User: The target is a tetratricopeptide repeat-containing protein from unclassified Candidatus Kentron.

Target sequence: MRYRRRDPNNPVLMRAIAQYLDGISDYDEALEEVHELLQVAPDWFMAHNQAGYIKHETRPEETKEHYEKVVSLRPDHYIGYYNLACVYALANEFDKAIEYLETIVDRDDLTESYRIHGWNMDKDSDFDELKKSDKHAKRFAEIAGILNAGRGA

Starting minibinder: DEVEFLRRLAAGEVSDEEVREFLADAEDEEEAEEKKEFVLFVRINVEEFGEDFKKMLEDEENAEIFLELSRELVRIYLENGRSVAALQ

Predicted structure:
């Protein structure tokens, strides 16, 4: 590994290293790093979020399991619901994807979580095919408008 | 020097004016955007880890590793037309 670890059990560094390895497409090493992170912090929701994110387009069942764990660990944080919507959108299950996005907009705590932490879902390519669906495109745009309206500075 | 700025930024000790000066020191627009994304990435880690992030930065070698990682991450994301905000 290029980066020498001073503290092999530091979850802050382990998460950042996994993100870096994923960013350079070293997916085997990224998955190995996040599995070690999960050993150190098995109930930390961001560890599961990172584990779901790596190659999420090609690992739908593993990704879904991790994002379901995120929702279980932090039912008040938007990210698990949002990422499950992404999983279903990539699987062309647009009704389910919209259902998860609806959950975010229908609960004030999740809406606030998204407005604090979220990024612009209009730019998320995971929803590209959903946005082409005549049945779903309008509701997606309405939800995005509601959630993005309060995203801060 | 760069490590000290990182530690101060993580501790909430860097004013908005100091951040603007940090951004203004960029040699070109690409570097200015990299600096802006670096500040964002540090703030994301403060929000998520709080005191654990600050404690991690107390170790000089850990802080240097984080600096190098963050610069590389920011560069990779910007090259792909993305923001580190997507890492939240």

Expert: All structures here are modeled, so every binding effect is a prediction, not a measurement.

User: Is the design with methionine in place of Ile44 and isoleucine in place of Leu73 a poorer binder than the start?

Expert: No, it is predicted to bind better, and both mutations carry forward. Binder residue 73 keeps touching target Tyr20 but trades Gln19 for Ala16, plausibly a better partner for a nonpolar side chain. Position 44 makes no lasting target contact either way.

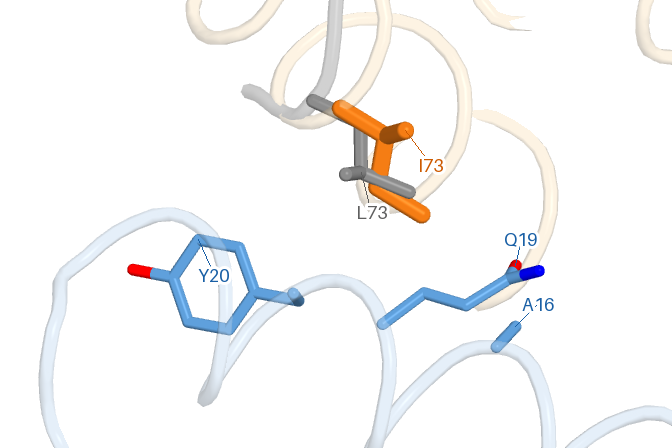
Isoleucine (orange) in place of Leu73 (gray), with target Ala16, Gln19 and Tyr20 in blue. The close-ups each come from a single predicted structure, whose polar contacts are dashed; only those that persist from model to model count as bonds in the text.

User: Do tyrosine in place of Met56 and methionine in place of Glu72 make binding less effective?

Expert: Yes, far less effective in the prediction. Met56 lies against target Asn10, Val12 and Leu13, and Glu72 against Tyr20. The variant has no reliable placement, and neither mutation can be blamed alone.

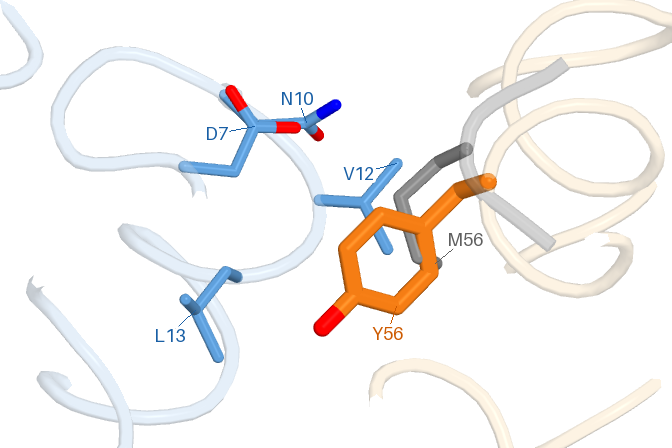
Tyrosine in place of Met56, with target Asn10, Val12 and Leu13.

User: With alanine in place of Leu69, would the complex be more or less stable?

Expert: Far less stable, as modeled. Leu69, on the binder's fifth helix, nestles among target Tyr3, Ala16, Ile17 and Tyr20. Alanine is probably too short to fill that hydrophobic patch, and no convincing complex emerges.

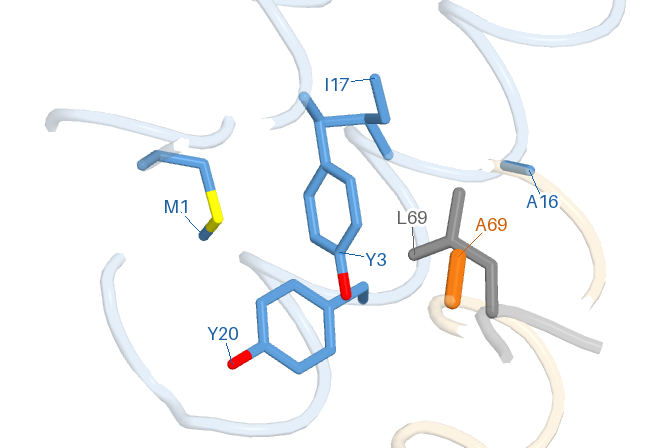
Alanine in place of Leu69, with target Tyr3, Ala16, Ile17 and Tyr20.

User: Do valine in place of Phe49 and glutamine in place of Leu69 give a poorer binder?

Expert: Yes, a far poorer one is predicted, with no dependable docking. Phe49 normally covers target Pro11, Val12, Arg15 and Trp44. Shrinking it while making position 69 polar may weaken both patches.

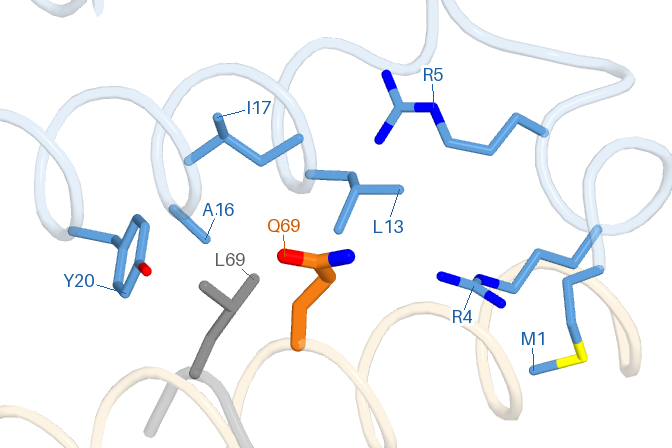
Glutamine in place of Leu69, with target Ala16, Ile17 and Tyr20.

User: Is binding less effective with methionine in place of Phe66 and phenylalanine in place of Leu69?

Expert: Yes, predicted binding is far weaker. Phe66 ordinarily rests on target Val12, Leu13 and Ala16, beside Leu69's patch. The new contacts are uncertain, but both replacements are hydrophobic, suggesting that shape matters too.

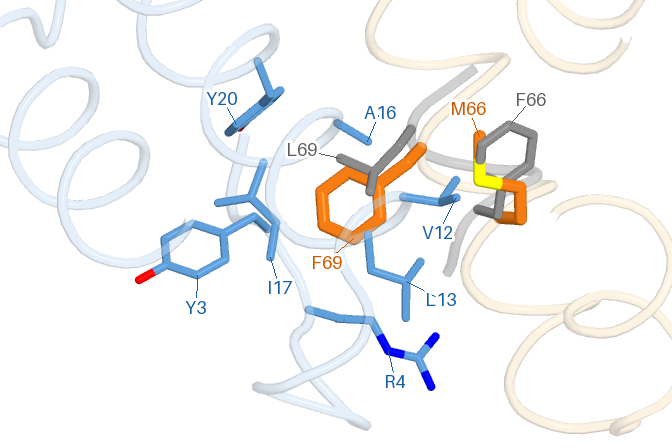
Phenylalanine in place of Leu69 and methionine in place of Phe66, with target Val12, Leu13, Ala16 and Tyr20.

User: How stable is the complex with glutamine in place of Glu48, glutamate in place of Asn62 and glutamine in place of Glu68?

Expert: About equally stable by prediction, so these are not kept. Position 48 exchanges its salt bridge to target Arg15 for a hydrogen bond and still touches Met46. Position 62 stays on target Leu13 and adds a hydrogen bond to Asn10, while 68 has no consistent partner before or after.

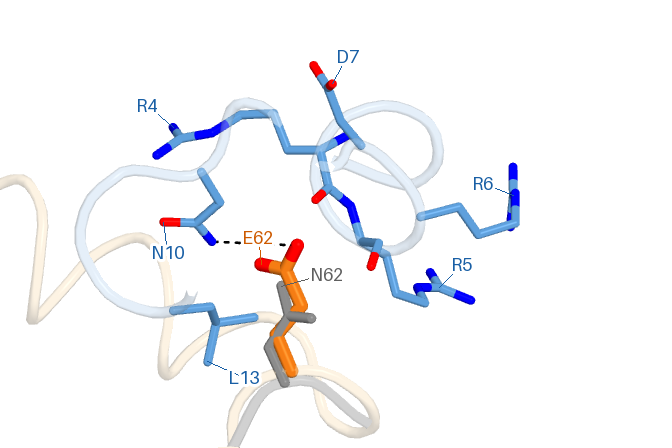
Glutamate in place of Asn62, with target Asn10 and Leu13.

User: Is the design with lysine in place of Met56 a poorer binder than the best design so far?

Expert: Yes, it is expected to be far poorer, and its position on the target is unresolved. Methionine's neighbors include target Val12 and Leu13, nonpolar residues that probably accommodate a charge badly.

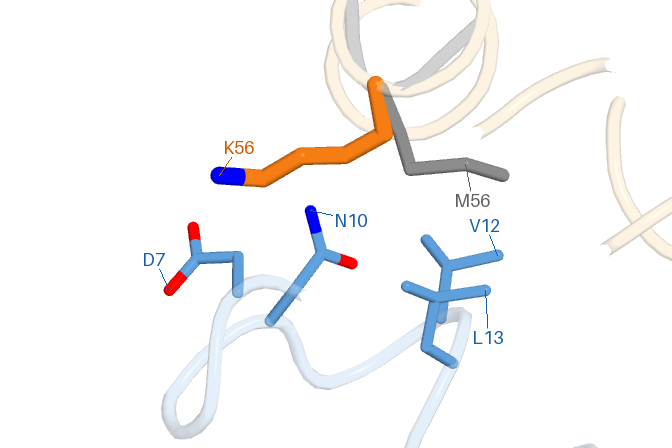
Lysine in place of Met56, overlaid on the earlier design's pose, with target Asn10, Val12 and Leu13.

User: Do lysine in place of Glu48 and arginine in place of Ile73 render the binder less effective?

Expert: Yes, far less effective as computed, with no trustworthy bound arrangement. Lysine may repel target Arg15, which glutamate attracts, while arginine brings charge to where isoleucine meets Ala16 and Tyr20. Either could be responsible.

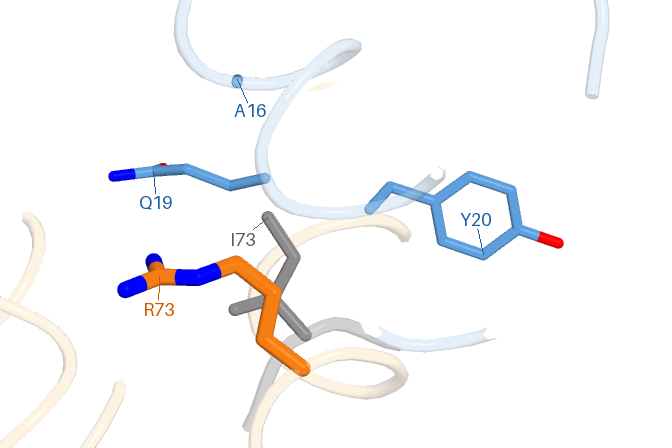
Arginine in place of Ile73, overlaid on the earlier design's pose, with target Ala16, Gln19 and Tyr20.

User: Would aspartate in place of Glu48, leucine in place of Glu72 and valine in place of Ala86 raise or lower stability?

Expert: Predicted stability is about the same, so none is kept. Aspartate preserves the salt bridge to target Arg15. Leu72 reaches target Tyr3 as well as Tyr20, and Val86 stays on Trp119 while adding a backbone hydrogen bond to Tyr53. The extra contacts bring no evident net benefit.

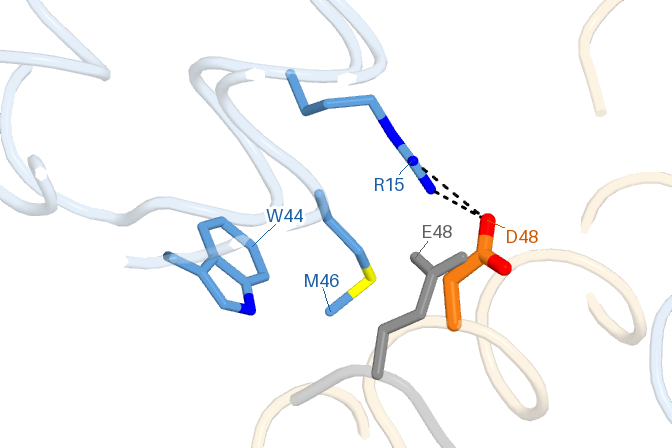
Aspartate in place of Glu48, with target Arg15, Trp44 and Met46.

User: Is the binder poorer with histidine in place of Phe49 and asparagine in place of Leu69?

Expert: Yes, far poorer in the prediction, which finds no credible fit. These more polar residues probably substitute badly for phenylalanine on target Val12 and Trp44, and leucine on Ile17 and Tyr20.

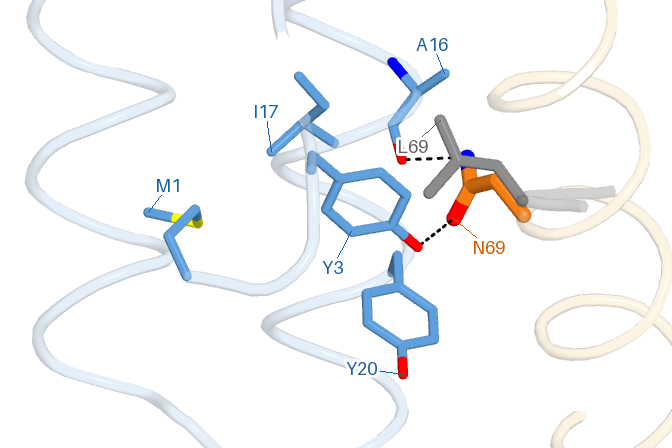
Asparagine in place of Leu69, with target Tyr3, Ala16, Ile17 and Tyr20.

User: Does tyrosine in place of Phe41 make binding less effective?

Expert: No, it is predicted to be more effective, and the mutation is kept. Phenylalanine, on the binder's third helix, only grazes target Gln19. Tyrosine adds a hydroxyl and hydrogen bonds to that residue, which likely explains the gain.

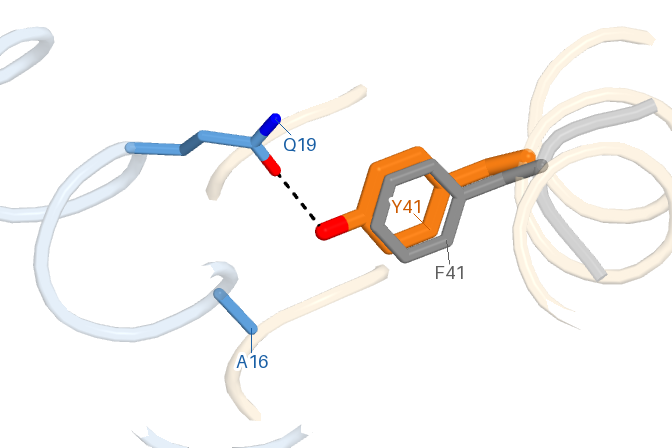
Tyrosine in place of Phe41, with target Ala16 and Gln19.

User: With threonine in place of Tyr41 and glycine in place of Ala85, is the complex more or less stable?

Expert: Less stable, as modeled. The shorter threonine loses the bond to target Gln19. Binder loop residue 85 leaves target Trp119 and merely brushes Tyr78, Ile79 and His117. Glu48's salt bridge to target Arg15 also disappears, so several losses may contribute.

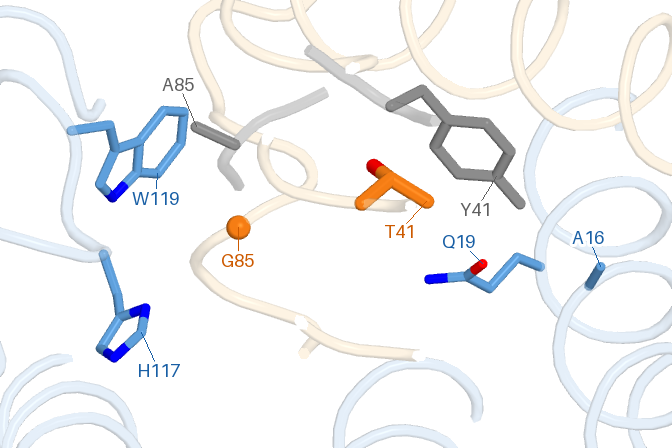
Glycine in place of Ala85 and threonine in place of Tyr41, with target Gln19, His117 and Trp119.

User: Does tyrosine in place of Phe49 give a poorer binder?

Expert: Yes, a poorer one is predicted. Tyrosine gains a hydrogen bond to target Arg15 but loses Pro11, and binder Met56 and Phe66 come away from target Leu13. Accommodating the hydroxyl may disturb the surrounding packing.

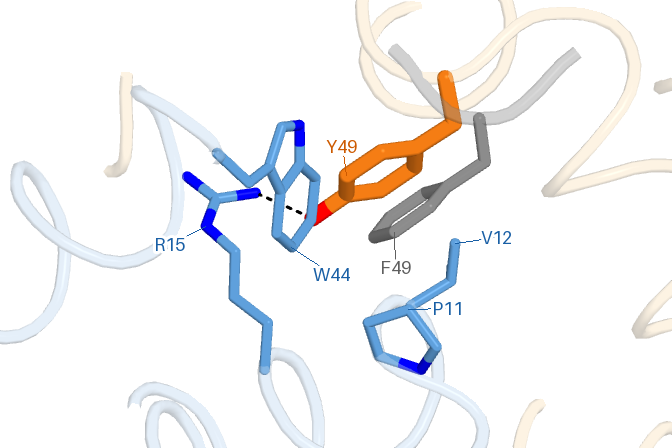
Tyrosine in place of Phe49, with target Pro11, Val12, Arg15 and Trp44.

User: Do glutamine in place of Glu48 and alanine in place of Met56 render the binder less effective?

Expert: No, more effective by prediction, and both carry forward. Gln48 replaces the salt bridge to target Arg15 with a hydrogen bond, Ala56 retains only Val12, and binder Gln88 gains a hydrogen bond to target Tyr78. A small residue may fit position 56 more easily, but neither mutation is isolated and the contacts do not clearly explain the gain.

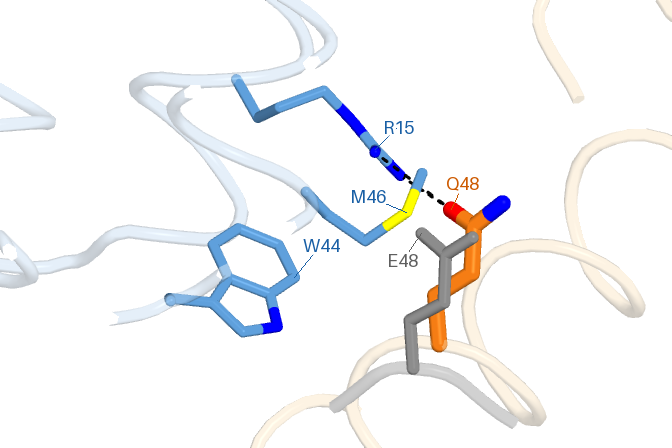
Glutamine in place of Glu48, with target Arg15, Trp44 and Met46.

User: With leucine back in place of Ile73, would the complex be more or less stable?

Expert: Less stable, as computed. Leucine keeps target Tyr20 but shifts from Ala16 back to Gln19. This reversal isolates position 73 and suggests that isoleucine's branching suits the surface better.

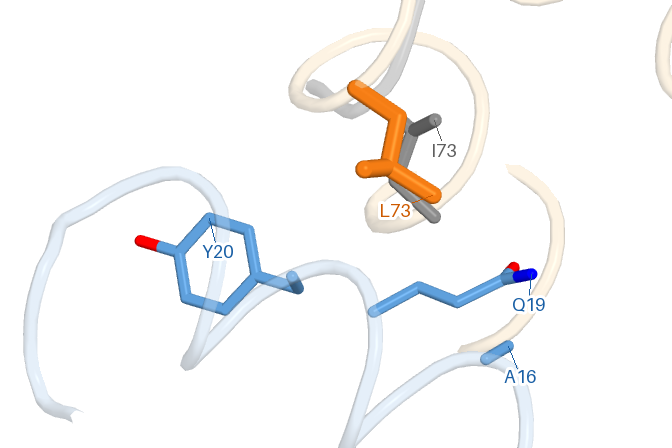
Leucine in place of Ile73, with target Ala16, Gln19 and Tyr20.

User: Is the design with leucine in place of Tyr41 and proline in place of Phe49 a poorer binder?

Expert: Yes, it is predicted to be far poorer. Leucine forfeits the bond to target Gln19, while proline keeps Val12 and Trp44 but loses Pro11 and Arg15. Proline may also distort the binder's helix, where neighboring Gln48 loses its bond to target Arg15.

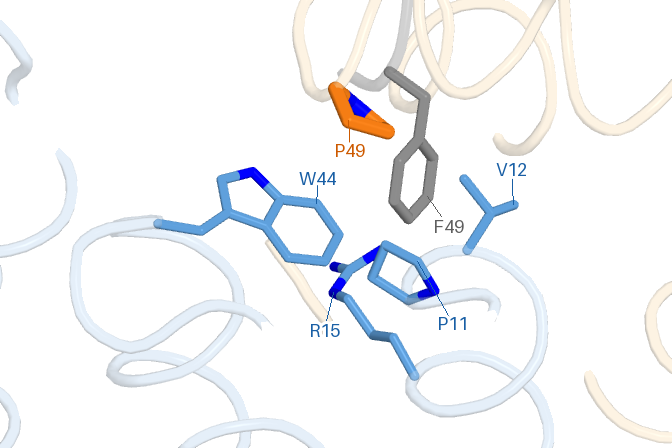
Proline in place of Phe49, with target Pro11, Val12, Arg15 and Trp44.

User: Is binding less effective with arginine in place of Val46, valine in place of Lys54 and arginine in place of Tyr77?

Expert: No, modeled binding is more effective, and all three are kept. Positions 46 and 54 have no persistent target contact before or after, and Arg77 hydrogen bonds to target Tyr53 just as tyrosine does. Binder Leu87 loses touch with target Gln19. These contacts leave the improvement unexplained.

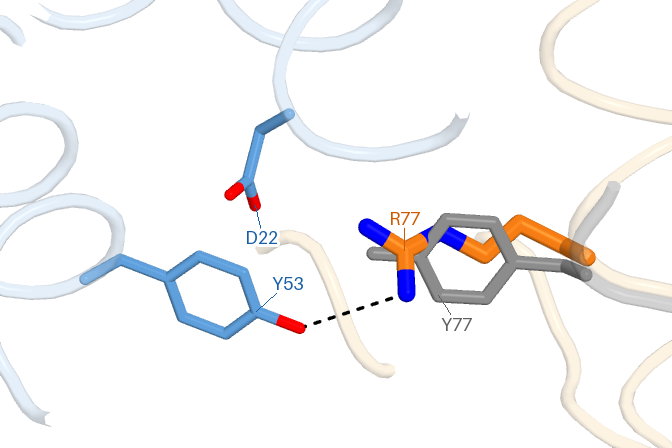
Arginine in place of Tyr77, with target Asp22 and Tyr53.

User: Would methionine in place of Phe49 and arginine in place of Gln88 make the complex more or less stable?

Expert: Less stable, according to the prediction. Met49 loses target Pro11 and Arg15. Arg88 gives up a hydrogen bond to target His117's backbone, though its new contacts include salt bridges to Asp124 and Asp126. Elsewhere, the binder gains a salt bridge to target Arg6 but loses its links to Arg2 and, through binder Arg77, Tyr53. Losing the aromatic ring may outweigh the gains, though the mutations cannot be separated.

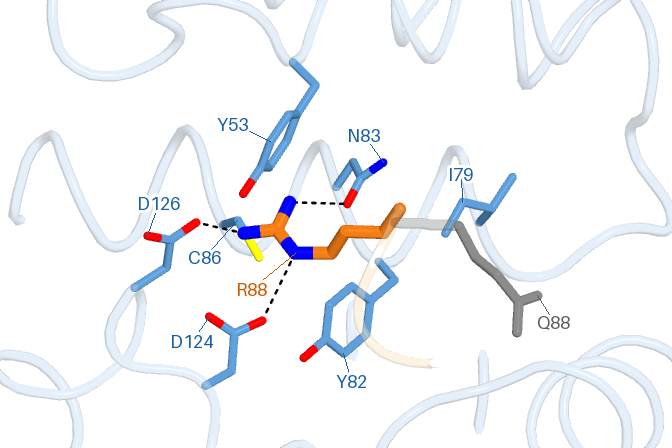
Arginine in place of Gln88, with target Tyr53, Asn83, Asp124 and Asp126.

User: Which design is best overall?

Expert: The one carrying Tyr41, Met44, Arg46, Gln48, Val54, Ala56, Ile73 and Arg77. It is predicted to bind far better than the start, with a confidently modeled interface.

Its sequence: DEVEFLRRLAAGEVSDEEVREFLADAEDEEEAEEKKEFVLYVRMNREQFGEDFVKALEDEENAEIFLELSREIVRIRLENGRSVAALQ

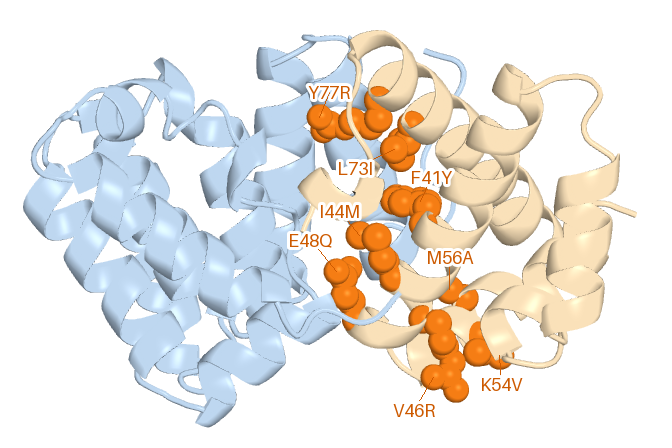
The final complex, with the target pale blue, the binder pale orange and side chains that differ from the start as orange spheres.

User: What does this target want from a binder?

Expert: The predictions favor a closely fitted hydrophobic center: binder Phe49 on target Pro11, Val12, Arg15 and Trp44; Leu69 on target Tyr3, Ala16, Ile17 and Tyr20; and isoleucine rather than leucine at 73, against target Ala16 and Tyr20. Binder Phe53, Ala56 and Phe66 add packing around target Val12.

Around that center, they favor tyrosine at 41 to hydrogen bond with target Gln19. Position 48 appears to accept glutamine, glutamate or aspartate as a partner for target Arg15.

They disfavor alanine at 69, lysine at 56 and tyrosine at 49. Every other replacement of Phe49 or Leu69 also fares worse, as do lysine at 48 and arginine at 73, though always alongside another mutation. Added polar contacts look most promising when they leave the hydrophobic packing intact.